# Building a nanobody against a flavin reductase-like surface

The target is the NADPH-dependent FMN reductase-like domain-containing protein, and the sequence used here may be one domain of it: MAQLSALALVCTLSPSPTPSSSETMARHVLAELEKHDVRTSSVRVVDYDVAPGVATDMGGGDQWPELRRQVLAADVVVIASPIWLGHPASVTQRVLERLNAESSETDDQGRPILYGKVGLVAVVGNEDGAHKVTADVMQGLNDVGFTLPAQGGTYWVGEAMQKVDYQDLEGIPEIVATTTANAARNAAHLARTLREVEYPAP

The binder is a nanobody of 113 residues, and its starting sequence is: DVQLVESGGGLVQPGGSLRLSCAASESFVGIYDMAWYRQGPGEQRELVAVILISDRTLYADSVKGRFTISRDNAKNMVYLLMSNLRPEDTAVYYCNRQFTGPWGQGTQVTVSS

Predicted structure:
């Protein structure tokens, strides 16, 4: 079997090379996936001009087609999102809207093209709302064809009286390390399984 | 799996130039956003330059205007042309896909009189 691959879509609001807690958390998720023989890569979404819309290519300089190519090549897709005002970042929502175009795309057997891909959600912020963001993103991923593993989310939201960003921590908090390891293990297991026994054709 | 080998570092005086090279062991460079990072003594590794698959280049403010990242997809090479070097550019320089391991050995750049 060919090695599994994973892509992180880092939905931070600032372009490279500005440091990003979402990027740091994505790195930790990808490191755990690598322990399961998964080849990894990442893209910071705002480094590309991703036009609004619900088609696979919106034309006019839209760079979503390049990110789409990477999503279609991956077995696991990690959505790494900050929390803003209790919601996923606007970049995260943009990605979900662009992925909606895949709902009408099928493979040679008529299966939705995203079937067999596994989604993971990584959420970071300095406020409450991690479960709400996780739920919004998981629902969007599932609606467009991704399969979500058991315990397929990890998050860190800091502590109330601390002004410390995830990117500034000297190590991974133990709870985050545990949930990240669980998510990665289950995602790799699920992705391998769905390669071996595909969803049935409609 | 893919190996990344950095080279071209050395000792240089302030104001000098160096060209770093990064060789990948297989067709790797053209399918990822590629980056140069640096790590000074006792510091965390920091991102200094990125070249996207689209060929757009992005730079940290501390190196903008002095460093130029480029690549040659046919040769699986990424380059960093560094000019007008300063003592604070002293570091081990690494190339990789943006922010993920594994890391190579890096190449040392030392800027001193």
């Amino acid at each position: 079997m060919a090695q599994l691959s994973a892509l992180a879509l880092v939905c931070t609001l600032s372009p490279s090379p500005t440091p990003s807690s979402s990027e740091t958390m994505a790195r930790h998720v990808l490191a755990e996936l690598e322990k399961h023989d998964v080849r990894t890569s990442s893209v910071r979404v705002v480094d590309y001009d991703v036009a609004p819309g619900v088609a696979t290519d919106m034309g006019g300089g839209d760079q979503w087609p390049e990110l789409r190519r990477q999503v279609l090549a991956a077995d696991v897709v990690v959505i790494a999102s900050p929390i803003w005002l209790g919601h996923p970042a606007s970049v995260t929502q943009r990605v979900l809207e662009r992925l909606n175009a895949e709902s009408s795309e099928t493979d040679d057997q008529g299966r939705p093209i995203l079937y067999g891909k596994v989604g993971l959600v990584a959420v970071v912020g300095n406020e409450d709302g991690a479960h709400k963001v996780t739920a919004d993103v998981m629902q969007g991923l599932n609606d467009v064809g991704f399969t979500l593993p058991a315990q397929g989310g990890t998050y860190w939201v800091g502590e109330a009286m601390q002004k410390v960003d995830y990117q500034d921590l000297e190590g991974i908090p133990e709870i985050v390390a545990t949930t990240t390891a669980n998510a990665a293990r289950n995602a790799a297991h699920l992705a391998r399984t769905l390669r071996e026994v595909e969803y049935p054709a409609p | 799996d893919v190996q990344l080998v950095e080279s071209g570092g050395g000792l240089v005086q302030p104001g000098g130039s160096l060209r770093l090279s990064c060789a990948a062991s297989e067709s790797f460079v053209g399918i990822y956003d590629m980056a140069w990072y640096r790590q000074g003594p006792g510091e965390q590794r920091e991102l200094v330059a990125v070249i996207l698959i689209s060929d757009r280049t992005l730079y940290a403010d501390s190196v903008k205007g002095r460093f130029t990242i480029s690549r040659d997809n046919a040769k699986n090479m990424v380059y960093l042309l560094m000019s007008n070097l300063r003592p604070e550019d002293t570091a081990v320089y690494y190339c990789n896909r943006q922010f993920t391991g594994p890391w190579g050995q890096g190449t040392q750049v030392t800027v001193s009189s």

Both chains are numbered sequentially from their first residue, so the nanobody numbers do not follow an antibody scheme. Every structure described here is a computed model, and every statement about binding comes from computed interface scores, not from experiments.

## The target's surface

The nanobody sits on a mixed patch of the target. One side is helical, with E23, R27, L30 and E34. A strand runs through the middle, from R39 to R44. On the other side are loop residues S16, P17 and Y48, the nearby D47, and a second helical stretch with Q63, E66 and R69. Charges of both signs lie close to small polar residues, and greasy surface is limited.

In the starting model, binder CDR1 places Y32 against target S41, and D33 hydrogen-bonds to Y48. In CDR2, L52 rests on D47 and Y48, I53 on E66, and L58 on S16 and D47, while R56 hydrogen-bonds to the backbone of D47. In CDR3, R97 hydrogen-bonds to the backbone of T40, Q98 reaches S16 and S42, and F99 nestles among V10, E23, R27 and S42. The framework adds L47, against P17. This design is the first current lead.

## From the S16 loop to the E23 helix

Step 1 makes three mutations: V50S, L58N and R97Y. In this variant, the binder's hold on the target is predicted to be far weaker, so the current lead stays. V50 had only a slight contact with S16, but L58 lay against S16 and D47, and R97 hydrogen-bonded to the backbone of T40. The model finds no reliable placement for the variant, so its new contacts cannot be read. Trading greasy L58 for a polar asparagine may cost packing, though the three mutations cannot be separated.

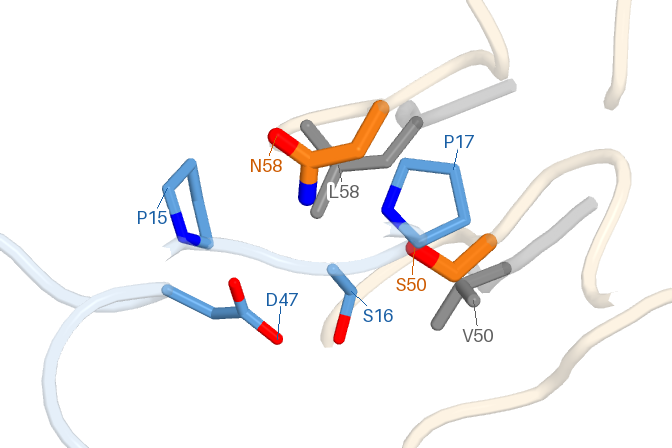
Close-up of V50S and L58N, with the old side chains in gray, the new ones in orange and target residues P15, S16, P17 and D47 in blue. These views use one predicted model apiece and draw its polar contacts as dashes; the text counts only contacts that most of the models share.

Step 2 makes one mutation, F99W, in CDR3. Binding of this binder to the target, given F99W, is predicted to drop, and the lead is kept. F99 touched V10, E23, R27 and S42 on the target; W99 keeps only R27. Both side chains are aromatic, so the likely problem is size: in this version of the binder, the bulkier tryptophan seems not to settle among the same neighbors.

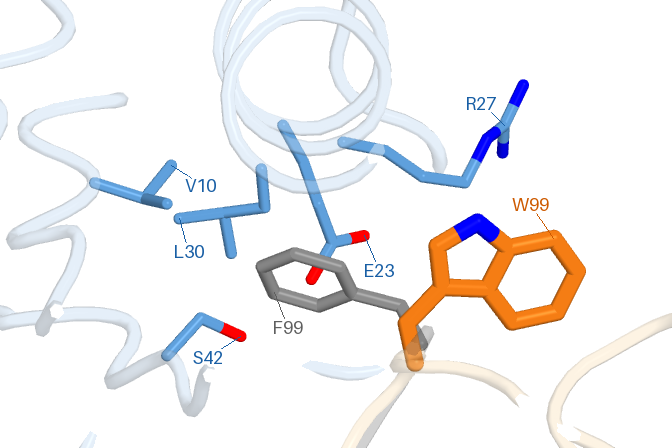
Close-up of F99W, with target residues V10, E23, R27, L30 and S42.

Step 3 pairs I31L in CDR1 with L58K in CDR2. Predicted outcome: a large loss of affinity, and the lead does not change. I31 only grazed target R69, while L58 sat on S16 and D47. The variant has no dependable modelled placement. A lysine near the acidic D47 looks reasonable on charge alone, and I31L is a mild swap, so the contacts do not explain the size of this loss.

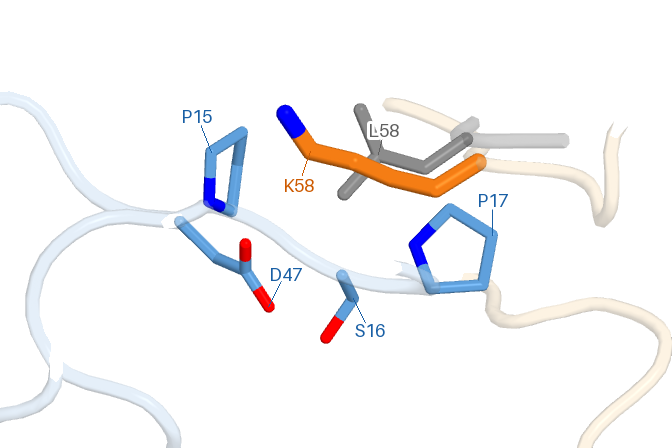
Close-up of L58K, with target residues P15, S16, P17 and D47.

Step 4 changes two CDR3 residues, F99L and G101W. Judged against the current lead, this variant's hold on the target is predicted to be much looser, and it is dropped. F99 was the aromatic among V10, E23, R27 and S42, and G101 had a light contact with E34. The model again fails to place the variant with any certainty. Leucine lacks the aromatic ring, and tryptophan puts a great deal of bulk where glycine had none; either could contribute, and neither is isolated.

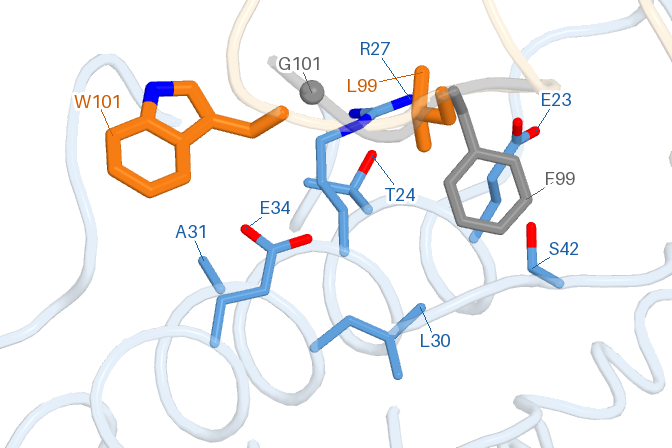
Close-up of F99L and G101W, with the variant laid onto the earlier design's pose and target residues E23, T24, R27, L30, A31, E34 and S42.

## CDR2 over D47 and Y48

Step 5 makes three mutations: I31Q, L52K and L58R. In this variant, the binder's hold on the target is predicted to be far weaker, and the lead stands. L52 had rested on D47 and Y48, L58 on S16 and D47, and I31 lightly on R69. None of the replacements can be placed with confidence. All three turn a greasy side chain polar or charged, so lost packing is a plausible cause, even with D47 nearby to attract the new positive charges.

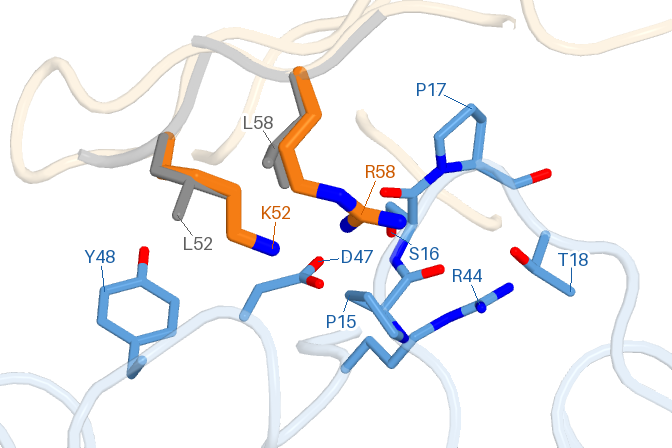
Close-up of L52K and L58R, with the variant laid onto the earlier design's pose and target residues P15, S16, P17, T18, R44, D47 and Y48.

Step 6 makes L52F, R56G and Y59M, all in CDR2. Binding of this binder to the target, given these mutations, is predicted to drop sharply, and the lead is unchanged. L52 covered D47 and Y48, R56 hydrogen-bonded to the backbone of D47, and Y59 had a faint contact with P17. The variant's pose is too uncertain to read. Glycine has no side chain to make R56's hydrogen bond, which probably hurts, but the shares of L52F and Y59M remain unknown.

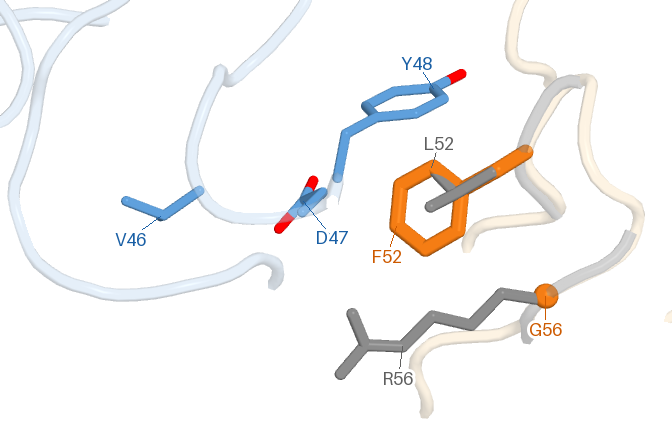
Close-up of L52F and R56G, with the variant laid onto the earlier design's pose and target residues V46, D47 and Y48.

## S54 and Q98, on either side of D47

Step 7 combines S54I in CDR2 with Q98Y in CDR3. Predicted outcome: a plain gain of affinity, and the variant becomes the current lead. S54 had slight contacts with Y48 and Q63; I54 lies firmly against both and adds E66. Q98 had hydrogen-bonded to S16, with a backbone hydrogen bond to S42; Y98 hydrogen-bonds to S16 and E23. R56 gains a salt bridge with D49, while I53 loses its backbone hydrogen bond to Y48. The larger, greasier side chain at 54 likely helps, but the two mutations arrive together and share the result.

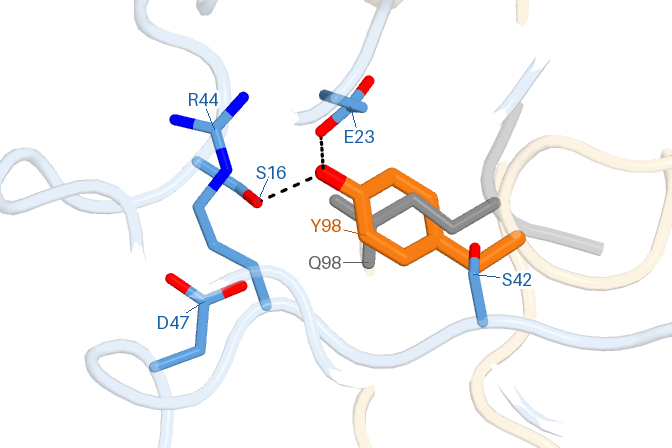
Close-up of Q98Y, with target residues S16, E23, S42, R44 and D47.

Step 8 makes three mutations to this new lead: I54T, L58K and Y98M. Judged against the current lead, the variant's hold on the target is predicted to be much looser, so it is not carried forward. T54 keeps Y48 and E66 but loses Q63. K58 still lies against S16 and D47. M98 gives up Y98's hydrogen bonds to S16 and E23 and makes a backbone hydrogen bond to S42, while I53 regains its own to Y48. Threonine offers less greasy surface than isoleucine, which may be part of the cost, but no single mutation can be blamed.

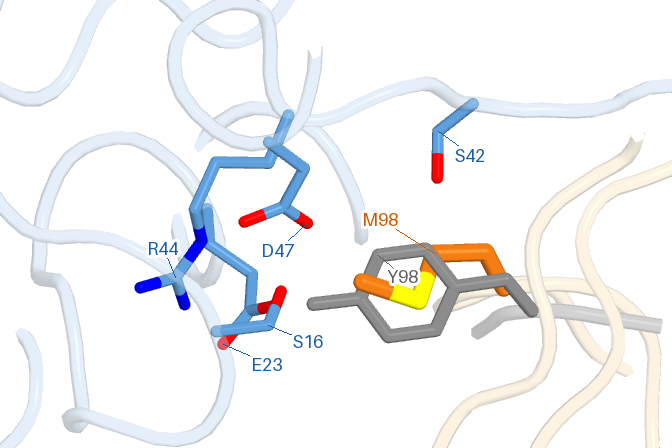
Close-up of Y98M, with target residues S16, E23, S42, R44 and D47.

## CDR2 at Y48 and E66

Step 9 makes I53T and R56K in CDR2 and F99W in CDR3. In this variant, the binder's hold on the target is predicted to be stronger, and it becomes the current lead. I53 had only leaned on E66; T53 keeps that contact and hydrogen-bonds to both Y48 and E66, with a further backbone hydrogen bond to Y48. K56 keeps the hydrogen bond to the backbone of D47 but loses R56's salt bridge with D49 and hydrogen bond to Q63. W99 holds E23 and R27, as F99 did in this lead, and adds a hydrogen bond to E23. Elsewhere, I31 gains a backbone hydrogen bond to R69, Y98 now rests on E23, and L58 loses S16. Threonine can hydrogen-bond where isoleucine cannot, which probably suits this polar spot. F99W accompanied a loss in step 2, so its effect seems to depend on the rest of the binder, or is outweighed here.

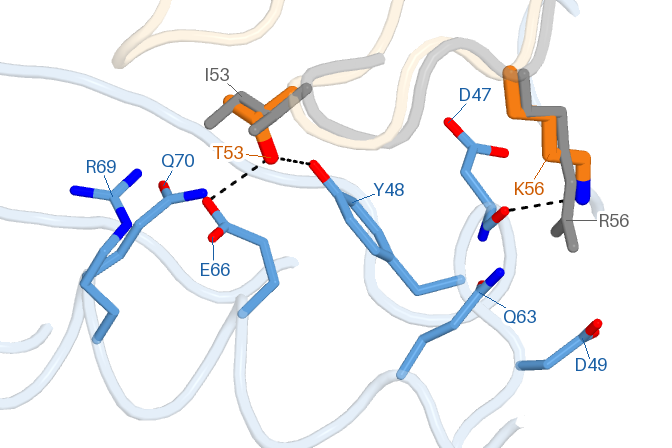
Close-up of I53T and R56K, with target residues D47, Y48, D49, Q63, E66, R69 and Q70.

Step 10 pairs T53Y with Y98Q. Binding of this binder to the target, given both, is predicted to drop sharply, and the lead stays. Y53 lies against E66 and R69 but loses all of T53's hydrogen bonds to Y48 and E66. Q98 hydrogen-bonds to S16 and D47, giving up E23 and the packing Y98 had on S16, E23 and S42. I31's backbone hydrogen bond to R69 also disappears. Tyrosine is much larger than threonine, and may be too big to keep the compact polar contacts at 53, though Y98Q could share the blame.

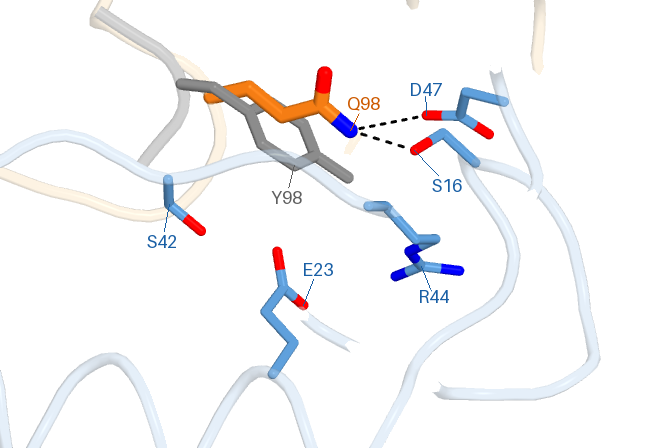
Close-up of Y98Q, with target residues S16, E23, S42, R44 and D47.

## Around E23 and D47

Step 11 makes F28I in CDR1, I54V in CDR2 and Y98K in CDR3. Predicted outcome: no real change in affinity, and the existing lead is kept. F28 had no steady target contact, and I28 only brushes R39. V54 keeps all of I54's neighbors: Y48, Q63 and E66. K98 hydrogen-bonds to S16, forms salt bridges with E23 and D47, and makes a backbone hydrogen bond to S42, but its positive charge also sits near R44. Attraction to the two acids may roughly offset that repulsion and the loss of the aromatic ring.

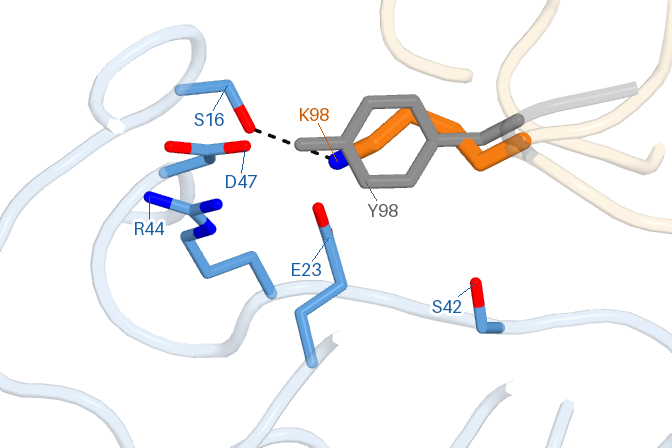
Close-up of Y98K, with target residues S16, E23, S42, R44 and D47.

Step 12 makes L52A and Y59D in CDR2. Judged against the current lead, the variant's hold on the target is predicted to be much looser, and the lead remains. L52 still covered D47 and Y48, and Y59 touched P17 lightly. Once more, the model cannot settle the variant on the target. Alanine is probably too small to replace leucine's greasy surface, although Y59D may also contribute.

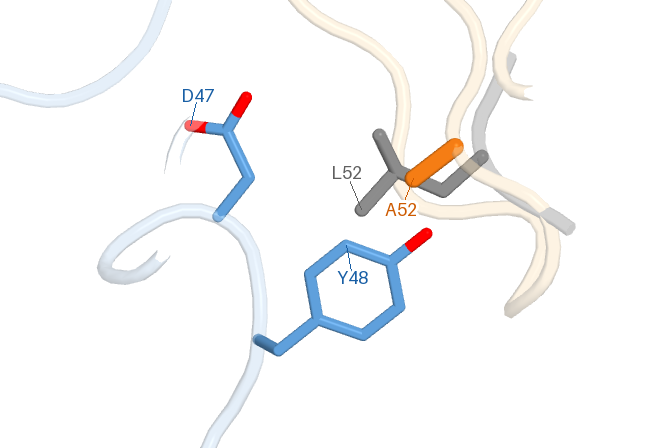
Close-up of L52A, with target residues D47 and Y48.

## CDR1 and the far end of CDR3

Step 13 makes I31L alone. In this variant, the binder's hold on the target is predicted to be essentially unchanged, and the lead is kept. L31 retains the backbone hydrogen bond to R69, and L58 recovers its contact with S16. Leucine and isoleucine are alike in size and greasiness, which fits the level result.

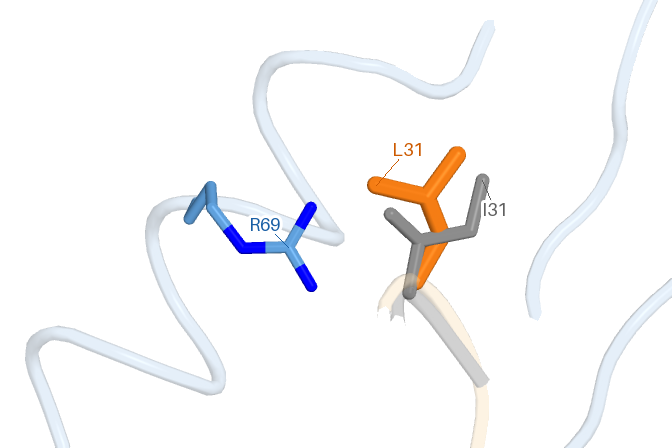
Close-up of I31L, with target residue R69.

Step 14 joins D33L in CDR1 to T100M in CDR3. Binding of this binder to the target, given the pair, is predicted to drop sharply, and the lead stays. D33 hydrogen-bonded to Y48 and lay against it; L33 turns up against V43 instead. M100 keeps T100's contact with T40 and adds L30 and S41. L58 gains S16, but T53 loses its backbone hydrogen bond to Y48, and Y98 its packing on S16. Leucine cannot make aspartate's hydrogen bond, a likely part of the cost, though T100M is not ruled out.

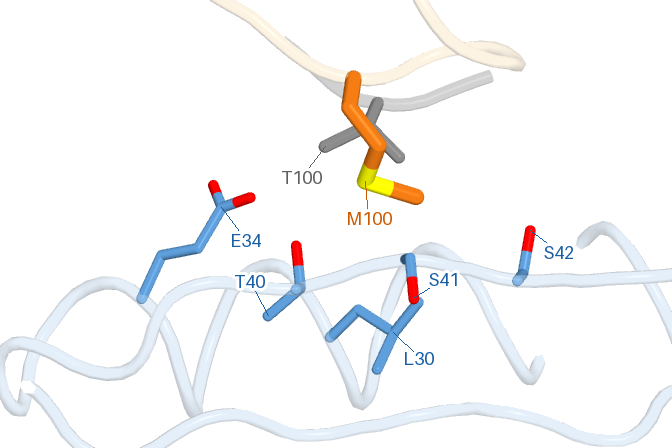
Close-up of T100M, with target residues L30, E34, T40, S41 and S42.

Step 15 makes T100A alone. Predicted outcome: a plain gain of affinity, and this variant becomes the current lead. T100 sat against T40; A100 sits against both T40 and S41. A smaller side chain may allow a closer fit here, but so modest a change in contacts explains the gain only in part.

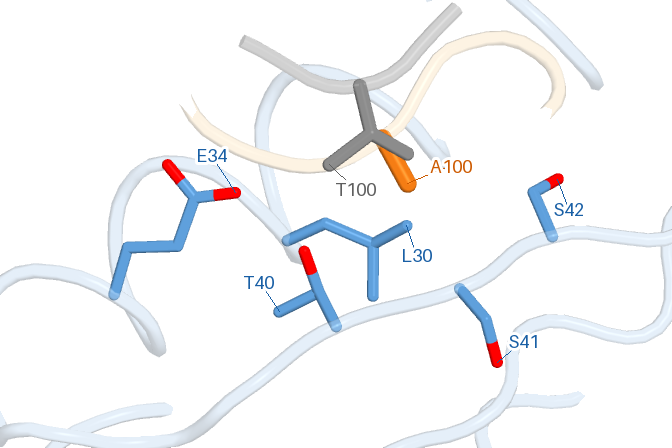
Close-up of T100A, with target residues L30, E34, T40, S41 and S42.

## L58 and Y98 at the S16 loop

Step 16 makes L58K alone. Judged against the current lead, the variant's hold on the target is predicted to be neither firmer nor looser, so the lead does not change. K58 keeps L58's place against D47, while Y98 loses its hydrogen bond to S16. Lysine's positive charge near acidic D47 may make up for the lost greasiness.

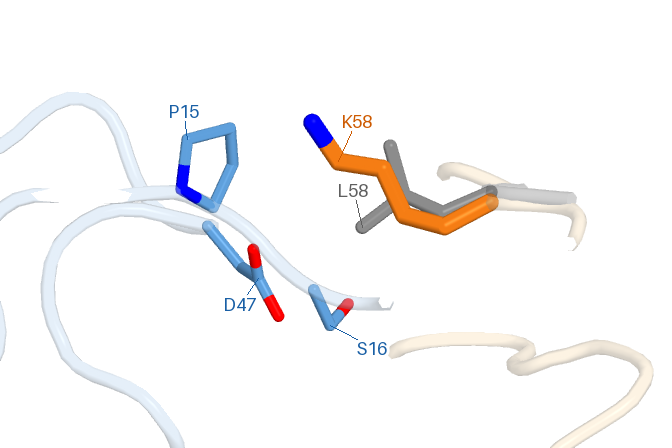
Close-up of L58K, with target residues P15, S16 and D47.

Step 17 makes Y98M alone. In this variant, the binder's hold on the target is predicted to be about the same, and the lead is retained. Y98 hydrogen-bonded to S16, E23 and R44 and rested on S16, E23 and S42; M98 is left with a backbone hydrogen bond to S42. On contacts alone a loss would be expected, so they do not explain this result.

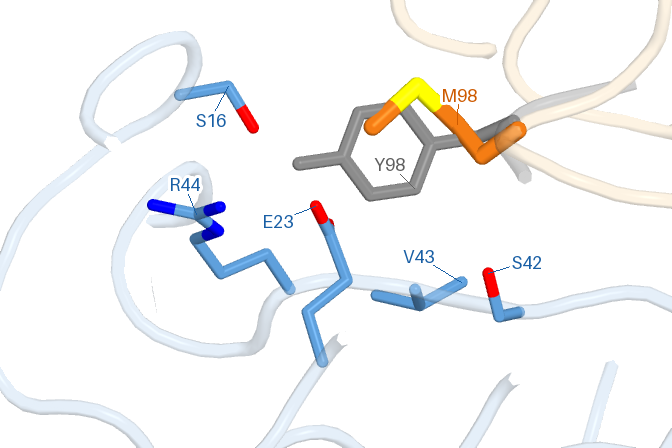
Close-up of Y98M, with target residues S16, E23, S42, V43 and R44.

## The final binder

The best design overall is the lead set at step 15. It carries I53T, S54I, R56K, Q98Y, F99W and T100A, and its hold on the target is predicted to be far stronger than the starting design's. Its sequence is: DVQLVESGGGLVQPGGSLRLSCAASESFVGIYDMAWYRQGPGEQRELVAVILTIDKTLYADSVKGRFTISRDNAKNMVYLLMSNLRPEDTAVYYCNRYWAGPWGQGTQVTVSS

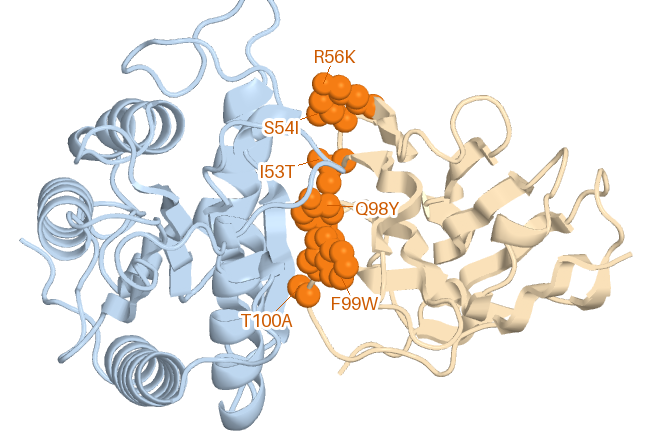
The whole final complex, with the target in pale blue, the binder in pale orange and the side chains that differ from the start shown as orange spheres.

## What this target wants from a binder

The predictions favor a CDR2 that is greasy in some places and polar in others. Position 52 should stay leucine, over D47 and Y48: lysine, phenylalanine and alanine all appear in variants with large predicted losses, though never alone. Position 54 favors a branched greasy side chain, isoleucine or valine, against Y48, Q63 and E66. Position 53 favors a small side chain that can hydrogen-bond to Y48 and E66, as threonine does. Position 56 wants a long, positively charged one, arginine or lysine, to reach the backbone of D47.

In CDR1, D33 is worth keeping for its hydrogen bond to Y48, while position 31 accepts isoleucine or leucine in the later design. In CDR3, R97 is best left to hold the backbone of T40. Position 99 favors an aromatic near E23 and R27, but whether phenylalanine or tryptophan is better appears to depend on the surrounding sequence. Position 100 favors alanine, the clearest single-mutation gain. Position 98 is more forgiving: tyrosine and methionine are predicted to be level in the final design, and lysine appears in a variant that also held level.

The main things to avoid are charge or lost bulk at 52, a large side chain at 53, and the loss of the side chain at 56. Bulk at 100 and 101 also looks risky, though it was only tried alongside other mutations. Position 58 calls for care: lysine is tolerated alone in the final design, yet it appears in two earlier combinations with large predicted losses. A mutation's predicted value here depends on the binder around it, so it is worth testing again, alone, whenever the lead changes.